# Fitting a minibinder to a Mut7-C RNase domain

The surface covered here is mostly helical, combining exposed hydrophobic side chains with lysines and arginines. It belongs to a Mut7-C RNase domain-containing protein from Nitrospirota, and a 73-residue minibinder meets it with two helices.

Target sequence: MKFIADAMLGRLAKWLRILGFDVLYYPDVEDKEVLRIARQQERTILTRDTRLSKSKGLPGVIFINKDDVFDQLGQIGTLLDLRNAGLCGRCAICNGLLVDVSQKEEVRDIVPEFIYISSAGFKRCQNCGKVYWEGSHHRRIMERVEEVLSASSEQMAGGEEDKH

Starting binder: GMSKEEVEKEMKKVKKKMKIEMQEQIDEKWDEADKISDDDDFWDILEAMENEVEEEFNEKYKEMKEKFKELLQ

Predicted structure:
Amino acid sequence: MKFIADAMLGRLAKWLRILGFDVLYYPDVEDKEVLRIARQQERTILTRDTRLSKSKGLPGVIFINKDDVFDQLGQIGTLLDLRNAGLCGRCAICNGLLVDVSQKEEVRDIVPEFIYISSAGFKRCQNCGKVYWEGSHHRRIMERVEEVLSASSEQMAGGEEDKH
Amino acid sequence: GMSKEEVEKEMKKVKKKMKIEMQEQIDEKWDEADKISDDDDFWDILEAMENEVEEEFNEKYKEMKEKFKELLQ
């Protein structure tokens, strides 16, 4: 499933890219252009504007009614599998695919020397060329996702422990 | 002093310790960014803090290499 986010959902788009989802986002895009791209590329629209959902011929629309990005992640997590979409498969900056760097010498002059010798592997965005390396980001990202999903479940279940 | 083999062994030990220390500081930056950022800028703040840690350890690594180079003379 591919997405395009309206101009109000840039933070959510960035998080979804990190989680592995194909999400287009343009900060100054007009609704007319969002609709055109959605139809042309068969993308589900992520939007805070109910008027976009009334347009005909759309592949799909997900209405986001939360203000806070982590609440937005909780909302969309009821519709998408946030855990298994391919963590760190997409560039957070430009939505390009991240591919493994097969010979790490290719990035020797791009990354700081200590990072180069310390990392087992690298990924590079096919579109913008940004280089990524393995670190605690995978674990920390998924811990945050689990916190977001668990907080919704605890609120619904009437959690009885520390609520502050 | 030290033989070439002793220098290389010590260098490997220092590199391993530096990697562990860097990862510990990066983990602390996650917690720090979570406390001071709102949800709008969390990722940008975290990335900036992690870049600072990585740059700091890269400079420490350069200094470590110079010290070990002097030992090999």
């Amino acid at each position: 499933m591919k997405f395009i986010a309206d101009a109000m959902l840039g933070r959510l788009a960035k998080w979804l890219r990190i989680l592995g989802f194909d999400v287009l986002y343009y900060p100054d895009v007009e609704d007319k252009e969002v609709l055109r791209i959605a139809r042309q590329q068969e993308r589900t629209i992520l939007t805070r504007d109910t008027r976009l959902s009334k347009s005909k011929g759309l592949p799909g629309v997900i209405f986001i009614n939360k203000d806070d990005v982590f609440d937005q992640l909780g909302q969309i997590g009821t519709l998408l599998d946030l855990r298994n979409a391919g963590l760190c498969g997409r560039c957070a900056i430009c939505n390009g695919l991240l591919v493994d760097v097969s010979q790490k010498e290719e990035v020797r002059d791009i990354v700081p020397e200590f990072i180069y010798i310390s990392s087992a592997g690298f990924k590079r965005c096919q579109n913008c060329g940004k280089v990524y390396w393995e670190g605690s980001h995978h674990r920390r990202i998924m811990e945050r996702v689990e916190e977001v999903l668990s907080a919704s479940s605890e609120q619904m279940a009437g959690g009885e422990e520390d609520k502050h | 002093g030290m033989s070439k083999e002793e220098v290389e062994k010590e260098m490997k030990k220092v590199k391993k310790k530096m990697k562990i220390e860097m990862q510990e500081q990066i983990d602390e930056k996650w917690d720090e960014a979570d406390k001071i950022s709102d949800d709008d800028d969390f990722w940008d703040i975290l990335e900036a803090m992690e870049n600072e840690v990585e740059e700091e350890f890269n400079e420490k690594y350069k200094e470590m290499k110079e010290k070990f180079k002097e030992l090999l003379q």

All structures and outcomes are computed, with each effect inferred by comparing predicted interfaces, and nothing is measured. Each round alters the parent, the best design so far. Substitutions are always in the binder.

## Round 1: K19N, D40E, E54I, N58K

Binder K19 hydrogen-bonds to target S118, D40 pairs with target R11, E54 meets target I115 and W133, and N58 bonds to the backbone of target E113 and F114.

Under this variant, interaction is predicted to be strongly disfavoured. No reliable placement emerges, so the new contacts are unknown and the cause remains open.

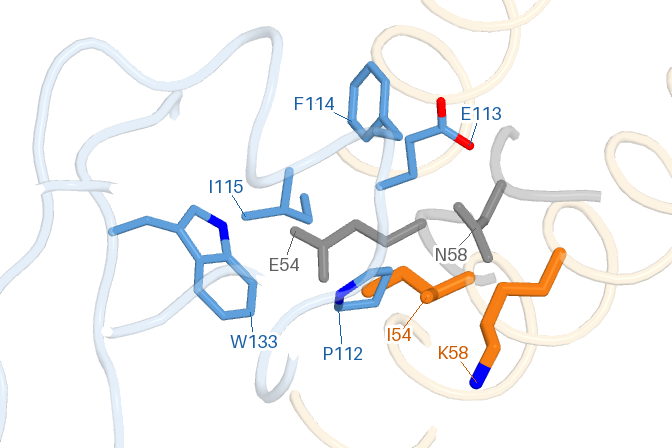
N58K and E54I near target P112–I115 and W133, with old side chains gray, new ones orange and target residues blue. Throughout, dashed lines are the polar contacts of just the one model drawn; the text counts only contacts that most of the models share.

## Round 2: K15V, M18L, D39N, E54A

In helix 1, K15 grazes target F114 and I117, and M18 rests against target F114. In helix 2, D39 pairs with target R11 but lies near target D68, while E54 hydrogen-bonds to target W133.

The variant behaves as an improved binder in the model and becomes the parent. V15 settles against target I117, while L18 and A54 retain nonpolar contacts. Although the salt bridges from positions 39 and 40 to target R11 disappear, neutral N39 may relieve repulsion from target D68.

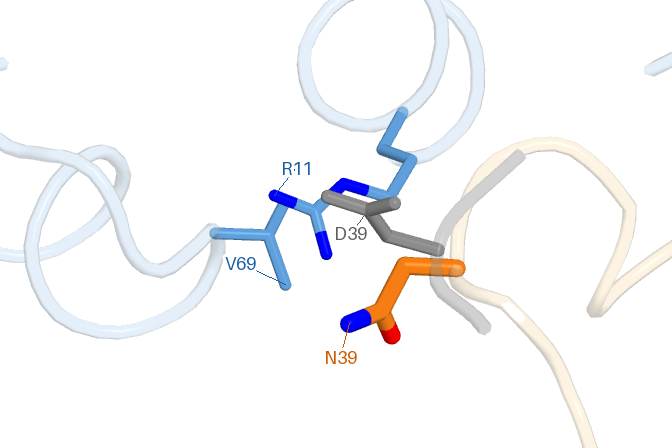
D39N near target R11 and V69, with the old binder laid onto the new pose.

## Round 3: M22N, L46I, N51K, A54L

Binder M22 covers target F114 and I115, L46 meets target H137, N51 brushes target W133, and A54 touches target I115 and W133.

The predicted effect is affinity-reducing. N22 loses target I115, I46 and K51 make no lasting contact, and L54 gains no partners. An amide at 22 probably suits this hydrophobic patch less than methionine does.

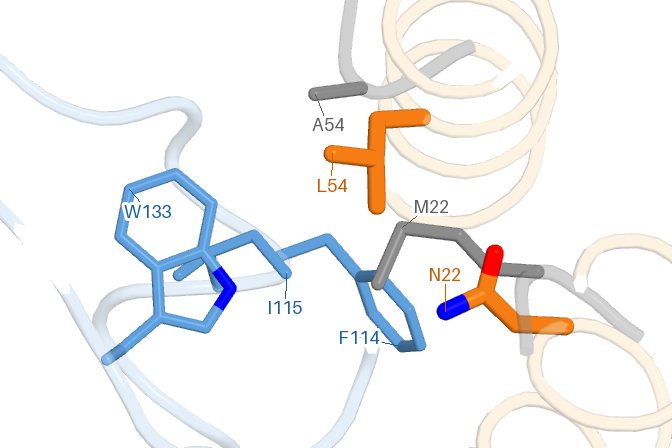
A54L and M22N beside target F114, I115 and W133.

## Round 4: E50A, F57E, K65I

Along helix 2, E50 hydrogen-bonds to target H137, F57 leans on target F114, and K65 pairs with target E113.

The variant is predicted to engage the target about as strongly as the parent, which stays. The hydrogen bond and salt bridge vanish, suggesting that neither is essential, while E57 still reaches target F114.

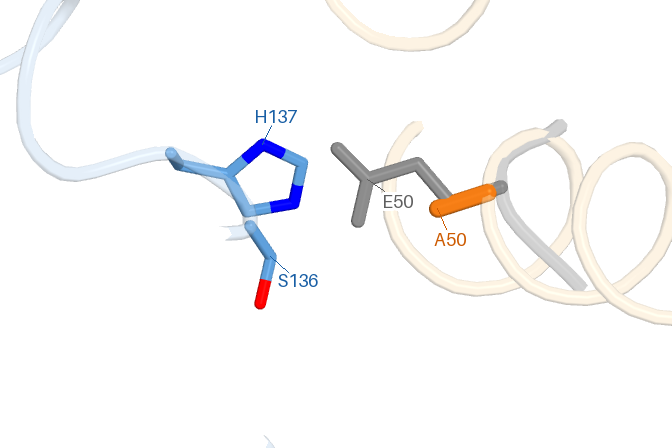
E50A beside target S136 and H137.

## Round 5: K19R, W30N, E66K

Binder K19 bonds to target S118, W30 spans target W15, H137, R140 and I141, and E66 has no regular partner.

Predicted interaction is essentially unaffected, and the parent stays. R19 extends its hydrogen bonding to target S119 and the E134 backbone, whereas N30 retains only target R140 and K66 remains unengaged. A gain at 19 may offset a loss at 30.

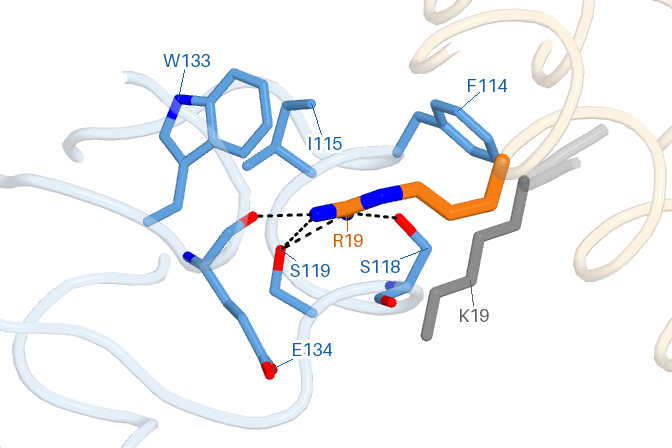
K19R among target S118, S119, W133 and E134.

## Round 6: D27E, N39Q, E50L, Y61I

Binder D27 holds target R139 and R140, N39 touches target R11, E50 bonds to target H137, and Y61 lies across target E113, F114 and I117.

The variant is modelled as a severely compromised binder. E27 keeps its salt bridge but loses the backbone bond to target R140, and I61 retains only target F114. Q39 and L50 stay near their partners. Losing the broad aromatic ring at 61 plausibly contributes.

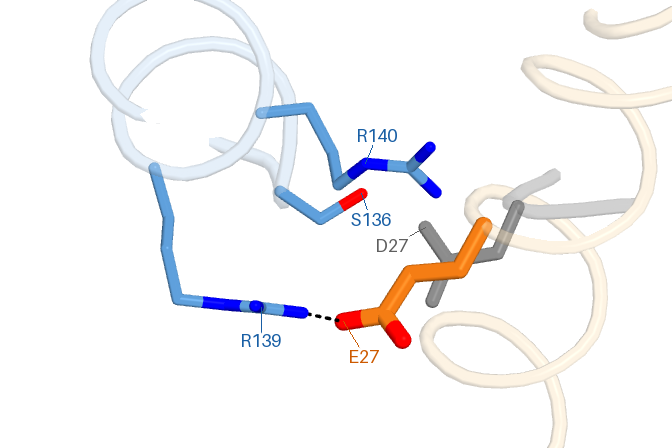
D27E beside target S136, R139 and R140.

## Round 7: V15W, K19S, Q23N, D31F

In helix 1, V15 touches target I117, K19 bonds to target S118, Q23 skims target G135 and S136, and D31 pairs with target R140.

This combination is predicted to be sharply affinity-reducing. The binder repositions, with F31 nestling among target W15, F70 and I141 and N23 bonding to target W133. However, binder W15 and S19 make only glancing contact, and D27 loses its arginine bonds. New hydrophobic contacts apparently cannot repay the disturbed polar ones.

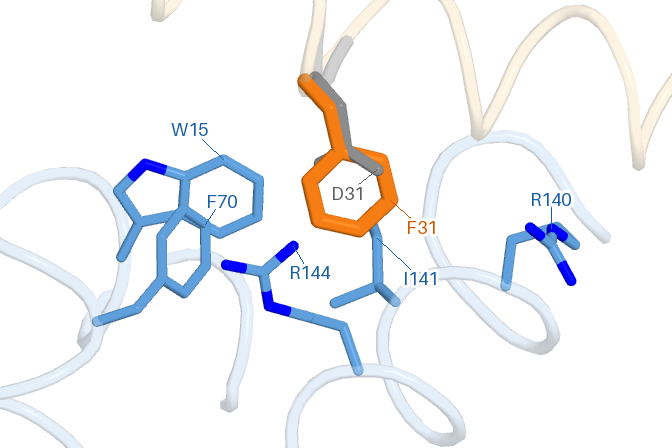
D31F among target W15, F70, R140, I141 and R144, with the old binder laid onto the new pose.

## Round 8: D34P, L46K, Y61R

Binder D34 pairs with target R144, L46 rests against target H137, and Y61 covers target E113, F114 and I117.

The variant is expected to engage far less strongly than the parent. R61 gains a salt bridge to target E113 and K46 keeps its neighbour, but P34 disengages, the binder moves, and D27 loses its arginine bonds. Proline, lacking a backbone NH, may distort helix 1.

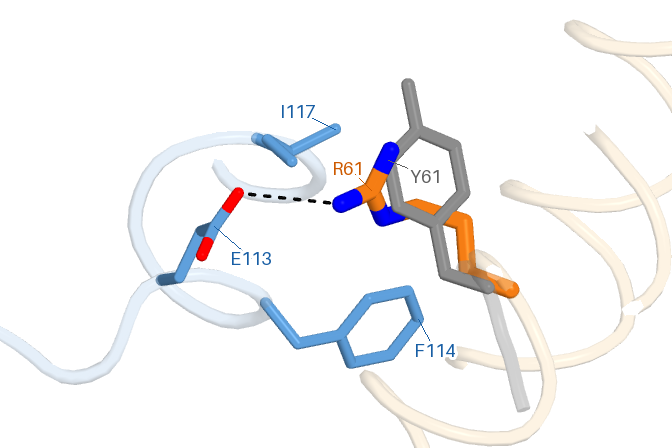
Y61R beside target E113, F114 and I117, with the old binder laid onto the new pose.

## Round 9: D34N, D44N, E50Q, A54G

Binder D34 and D44 pair with target R144 and K14 respectively, E50 bonds to target H137, and A54 touches target I115 and W133.

Interaction is predicted to be disfavoured. Q50 preserves its hydrogen bond, but both salt bridges fade and G54 scarcely reaches target I115. Neutral amides probably hold these cations less well, and glycine may loosen the helix.

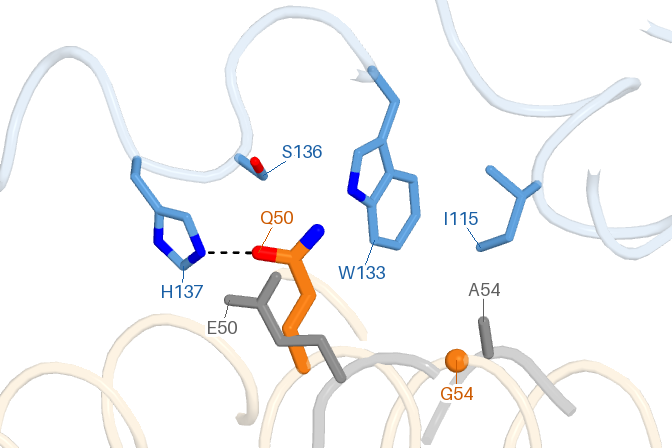
E50Q and A54G near target I115, W133 and H137.

## Round 10: I26N, W43S, L46S

Binder I26 grazes target S136, W43 fits against target W15, I18 and I141, and L46 meets target H137.

In the model, this variant behaves as a compromised binder. All the new side chains make only fleeting contact. Serine at 43 is probably too small and polar to cover the hydrophobic patch.

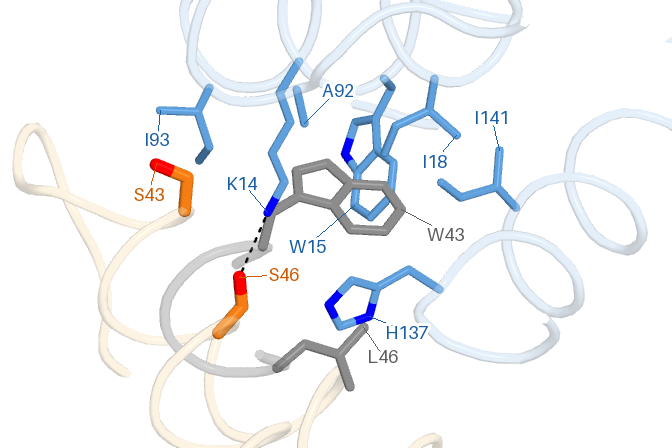
W43S and L46S near target W15, I18, H137 and I141.

## Round 11: K19R, E47D, N58A, Y61F

Binder K19 bonds to target S118, E47 pairs with target K130, N58 grips the backbone of target E113 and F114, and Y61 covers those residues and target I117.

The computed verdict is affinity-reducing. D47 and F61 preserve their contacts, but R19 makes no hydrogen bonds here and A58 cannot make those of asparagine. Losing that backbone grip is a likely cost.

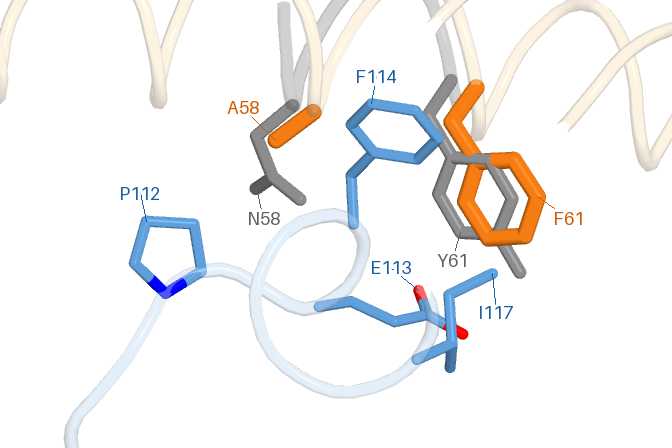
Y61F and N58A beside target P112, E113, F114 and I117.

## Round 12: K19R, Q23G, D40N, W43L

Binder K19 bonds to target S118, Q23 skims target G135 and S136, D40 brushes target R11, and W43 covers target W15, I18 and I141.

The variant is predicted to engage more strongly and becomes the parent. R19 bonds to target S118, S119 and E134, and N40 to target R11 and the backbone of target D67 and V69. L43 still covers target W15 and I18, while G23 has no partner. The added hydrogen bonds may explain the gain, although K19R brought none in its earlier combinations.

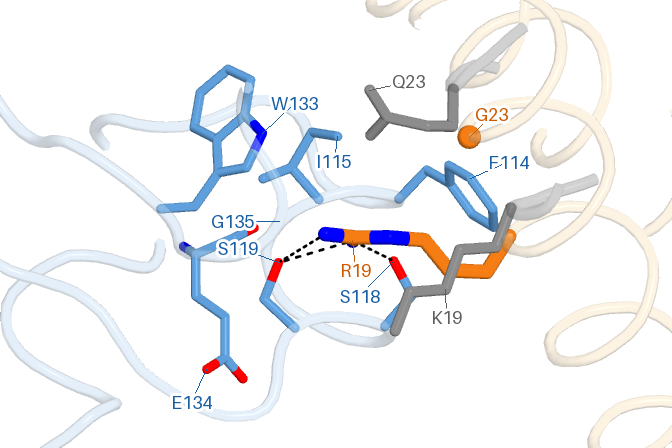
K19R and Q23G near target S118, S119, E134 and G135.

## Round 13: I26Q, N39D, D44F, F57K

Binder I26 now touches target H137, N39 hydrogen-bonds to target D68, D44 pairs with target K14, and F57 leans on target F114.

Predicted interaction is heavily disfavoured, with no dependable arrangement of the complex. Restoring a negative charge near target D68 while removing one beside target K14 could be responsible.

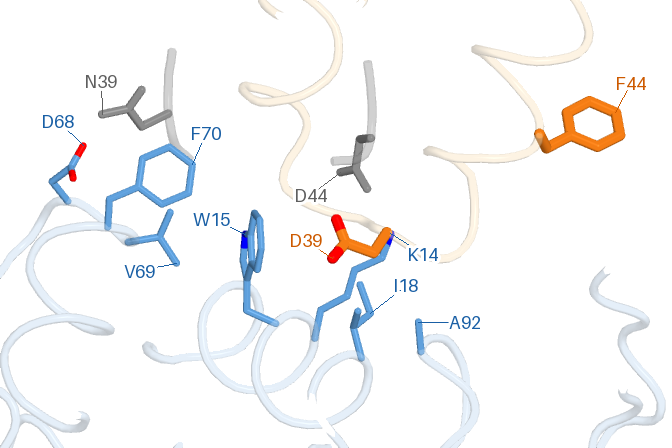
N39D and D44F near target K14, D68 and F70, with the variant laid onto the earlier design's pose.

## Round 14: M22Y, N39I, Y61R

Binder M22 covers target F114 and I115, N39 bonds to target D68, and Y61 spans target E113, F114 and I117.

The variant is modelled as a much poorer binder, again without a trustworthy placement. Isoleucine cannot supply the side-chain hydrogen bond of N39, though the changes around target F114 may matter as much.

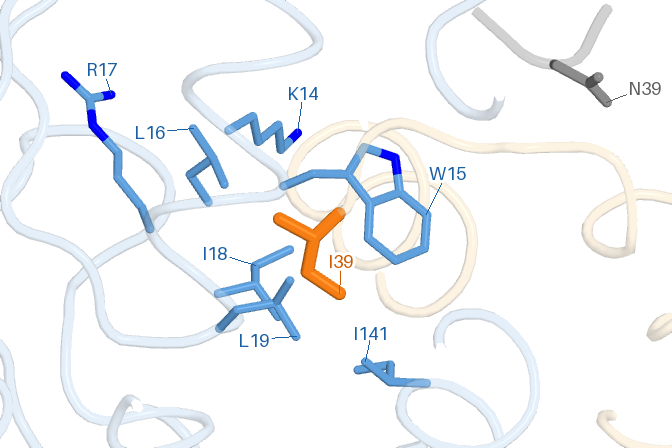
N39I with target K14–L19 and I141, the variant laid onto the earlier design's pose.

## Round 15: I26K, D31Y, D34E, L46S

Binder I26 and L46 both touch target H137, while D31 and D34 pair with target R140 and R144 respectively.

The set is predicted to reduce affinity. Y31 and S46 form hydrogen bonds, but both salt bridges disappear and K26 only grazes target S136. Since E34 keeps the charge yet loses its partner, geometry probably matters too.

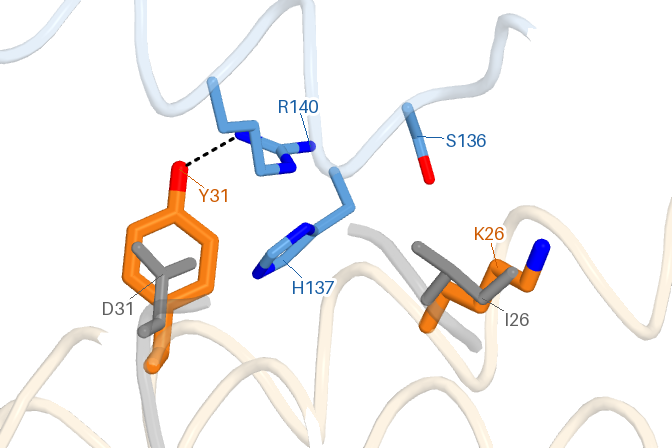
I26K and D31Y near target S136, H137 and R140.

## Round 16: V15I, G23D, E50I

Binder V15 touches target I117 and S118, G23 has no partner, and E50 bonds to target H137.

The variant is expected to engage more strongly and becomes the parent. I15 keeps the same neighbours, D23 makes a backbone hydrogen bond with target S136, and I50 lies against target W133 and H137. Nonpolar cover for those rings may help, as may replacing a flexible glycine within helix 1.

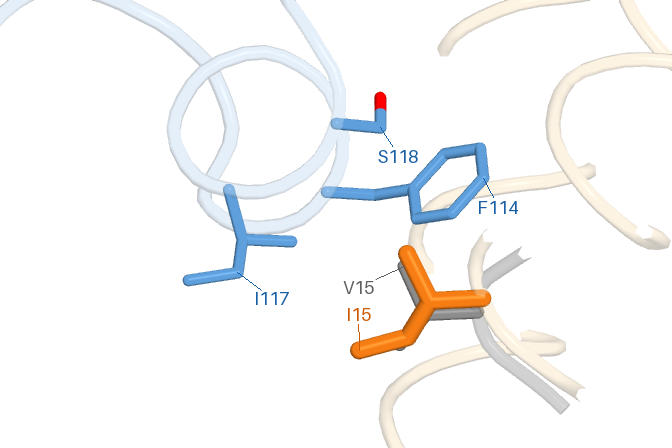
V15I beside target F114, I117 and S118.

## Round 17: N39F, E47Y, F57I, N58I

Binder N39 bonds to target D68, E47 pairs with target K14 and K130, F57 touches target F114, and N58 grips the backbone of target E113 and F114.

Interaction is predicted to be greatly disfavoured. F39 merely brushes target R11, Y47 turns to target H137, and I57 and I58 make only nonpolar contact. Losing polar anchors all along helix 2 is the likely reason.

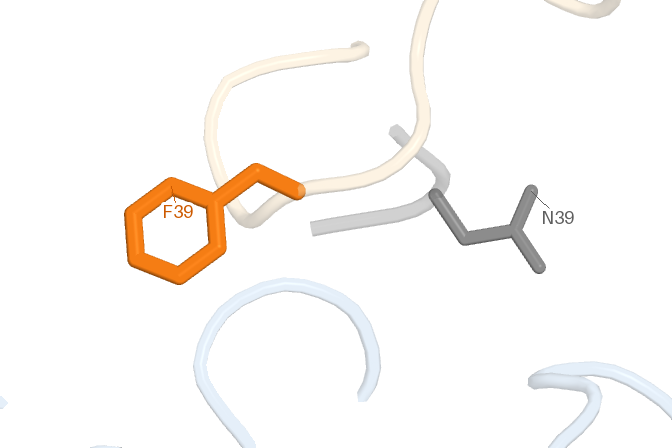
N39F with the old binder laid onto the new pose and no target residue near enough to draw.

## Round 18: L18A, D27N, N40R, D44N

Binder L18 touches target F114, D27 pairs with target R139 and R140, N40 bonds to the backbone of target D67 and V69, and D44 pairs with target K14.

The variant behaves as a weaker binder in the model. A18 keeps its contact, but N27 and N44 trade salt bridges for hydrogen bonds, and R40 loses those backbone partners. Making the binder more positive probably suits this basic surface poorly.

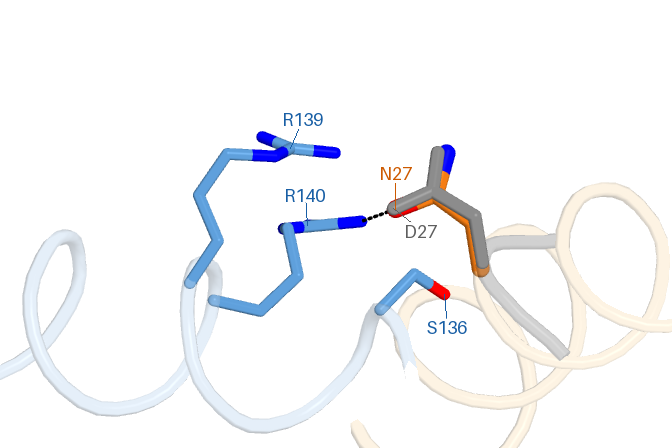
D27N beside target S136, R139 and R140.

## The resulting design

The round 16 design is the best overall, with a confidently modelled interface and predicted binding far better than the start. It carries the substitutions of rounds 2, 12 and 16.

Final binder: GMSKEEVEKEMKKVIKKLRIEMDEQIDEKWDEADKISDNNDFLDILEAMINEVAEEFNEKYKEMKEKFKELLQ

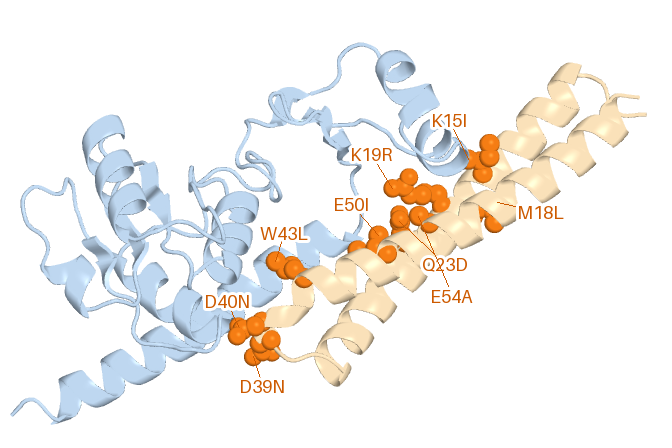
The final complex, with the target pale blue, the binder pale orange and side chains that differ from the start as orange spheres.

## What this target wants

Because substitutions came in groups, each preference is an inference. The predictions favour acids facing the target's cations: binder D27, D31 and D34 for target R139, R140 and R144, and binder D41, D44 and E47 for target R11, K14 and K130.

They also favour nonpolar cover. Binder I15, L18, M22, a small A54 and an aromatic Y61 surround target F114, I115 and I117. Binder L43 covers target W15 and I18, while W30 and I50 flank target H137.

Hydrogen bonds complete the fit, from binder R19 to target S118, S119 and E134, from N39 and N40 to target D67–V69, and from N58 to the backbone of target E113 and F114.

The predictions argue against an acid or a hydrophobic residue at binder position 39, serine at 43, proline at 34, replacing N58, and giving up the aspartates that face the target's arginines.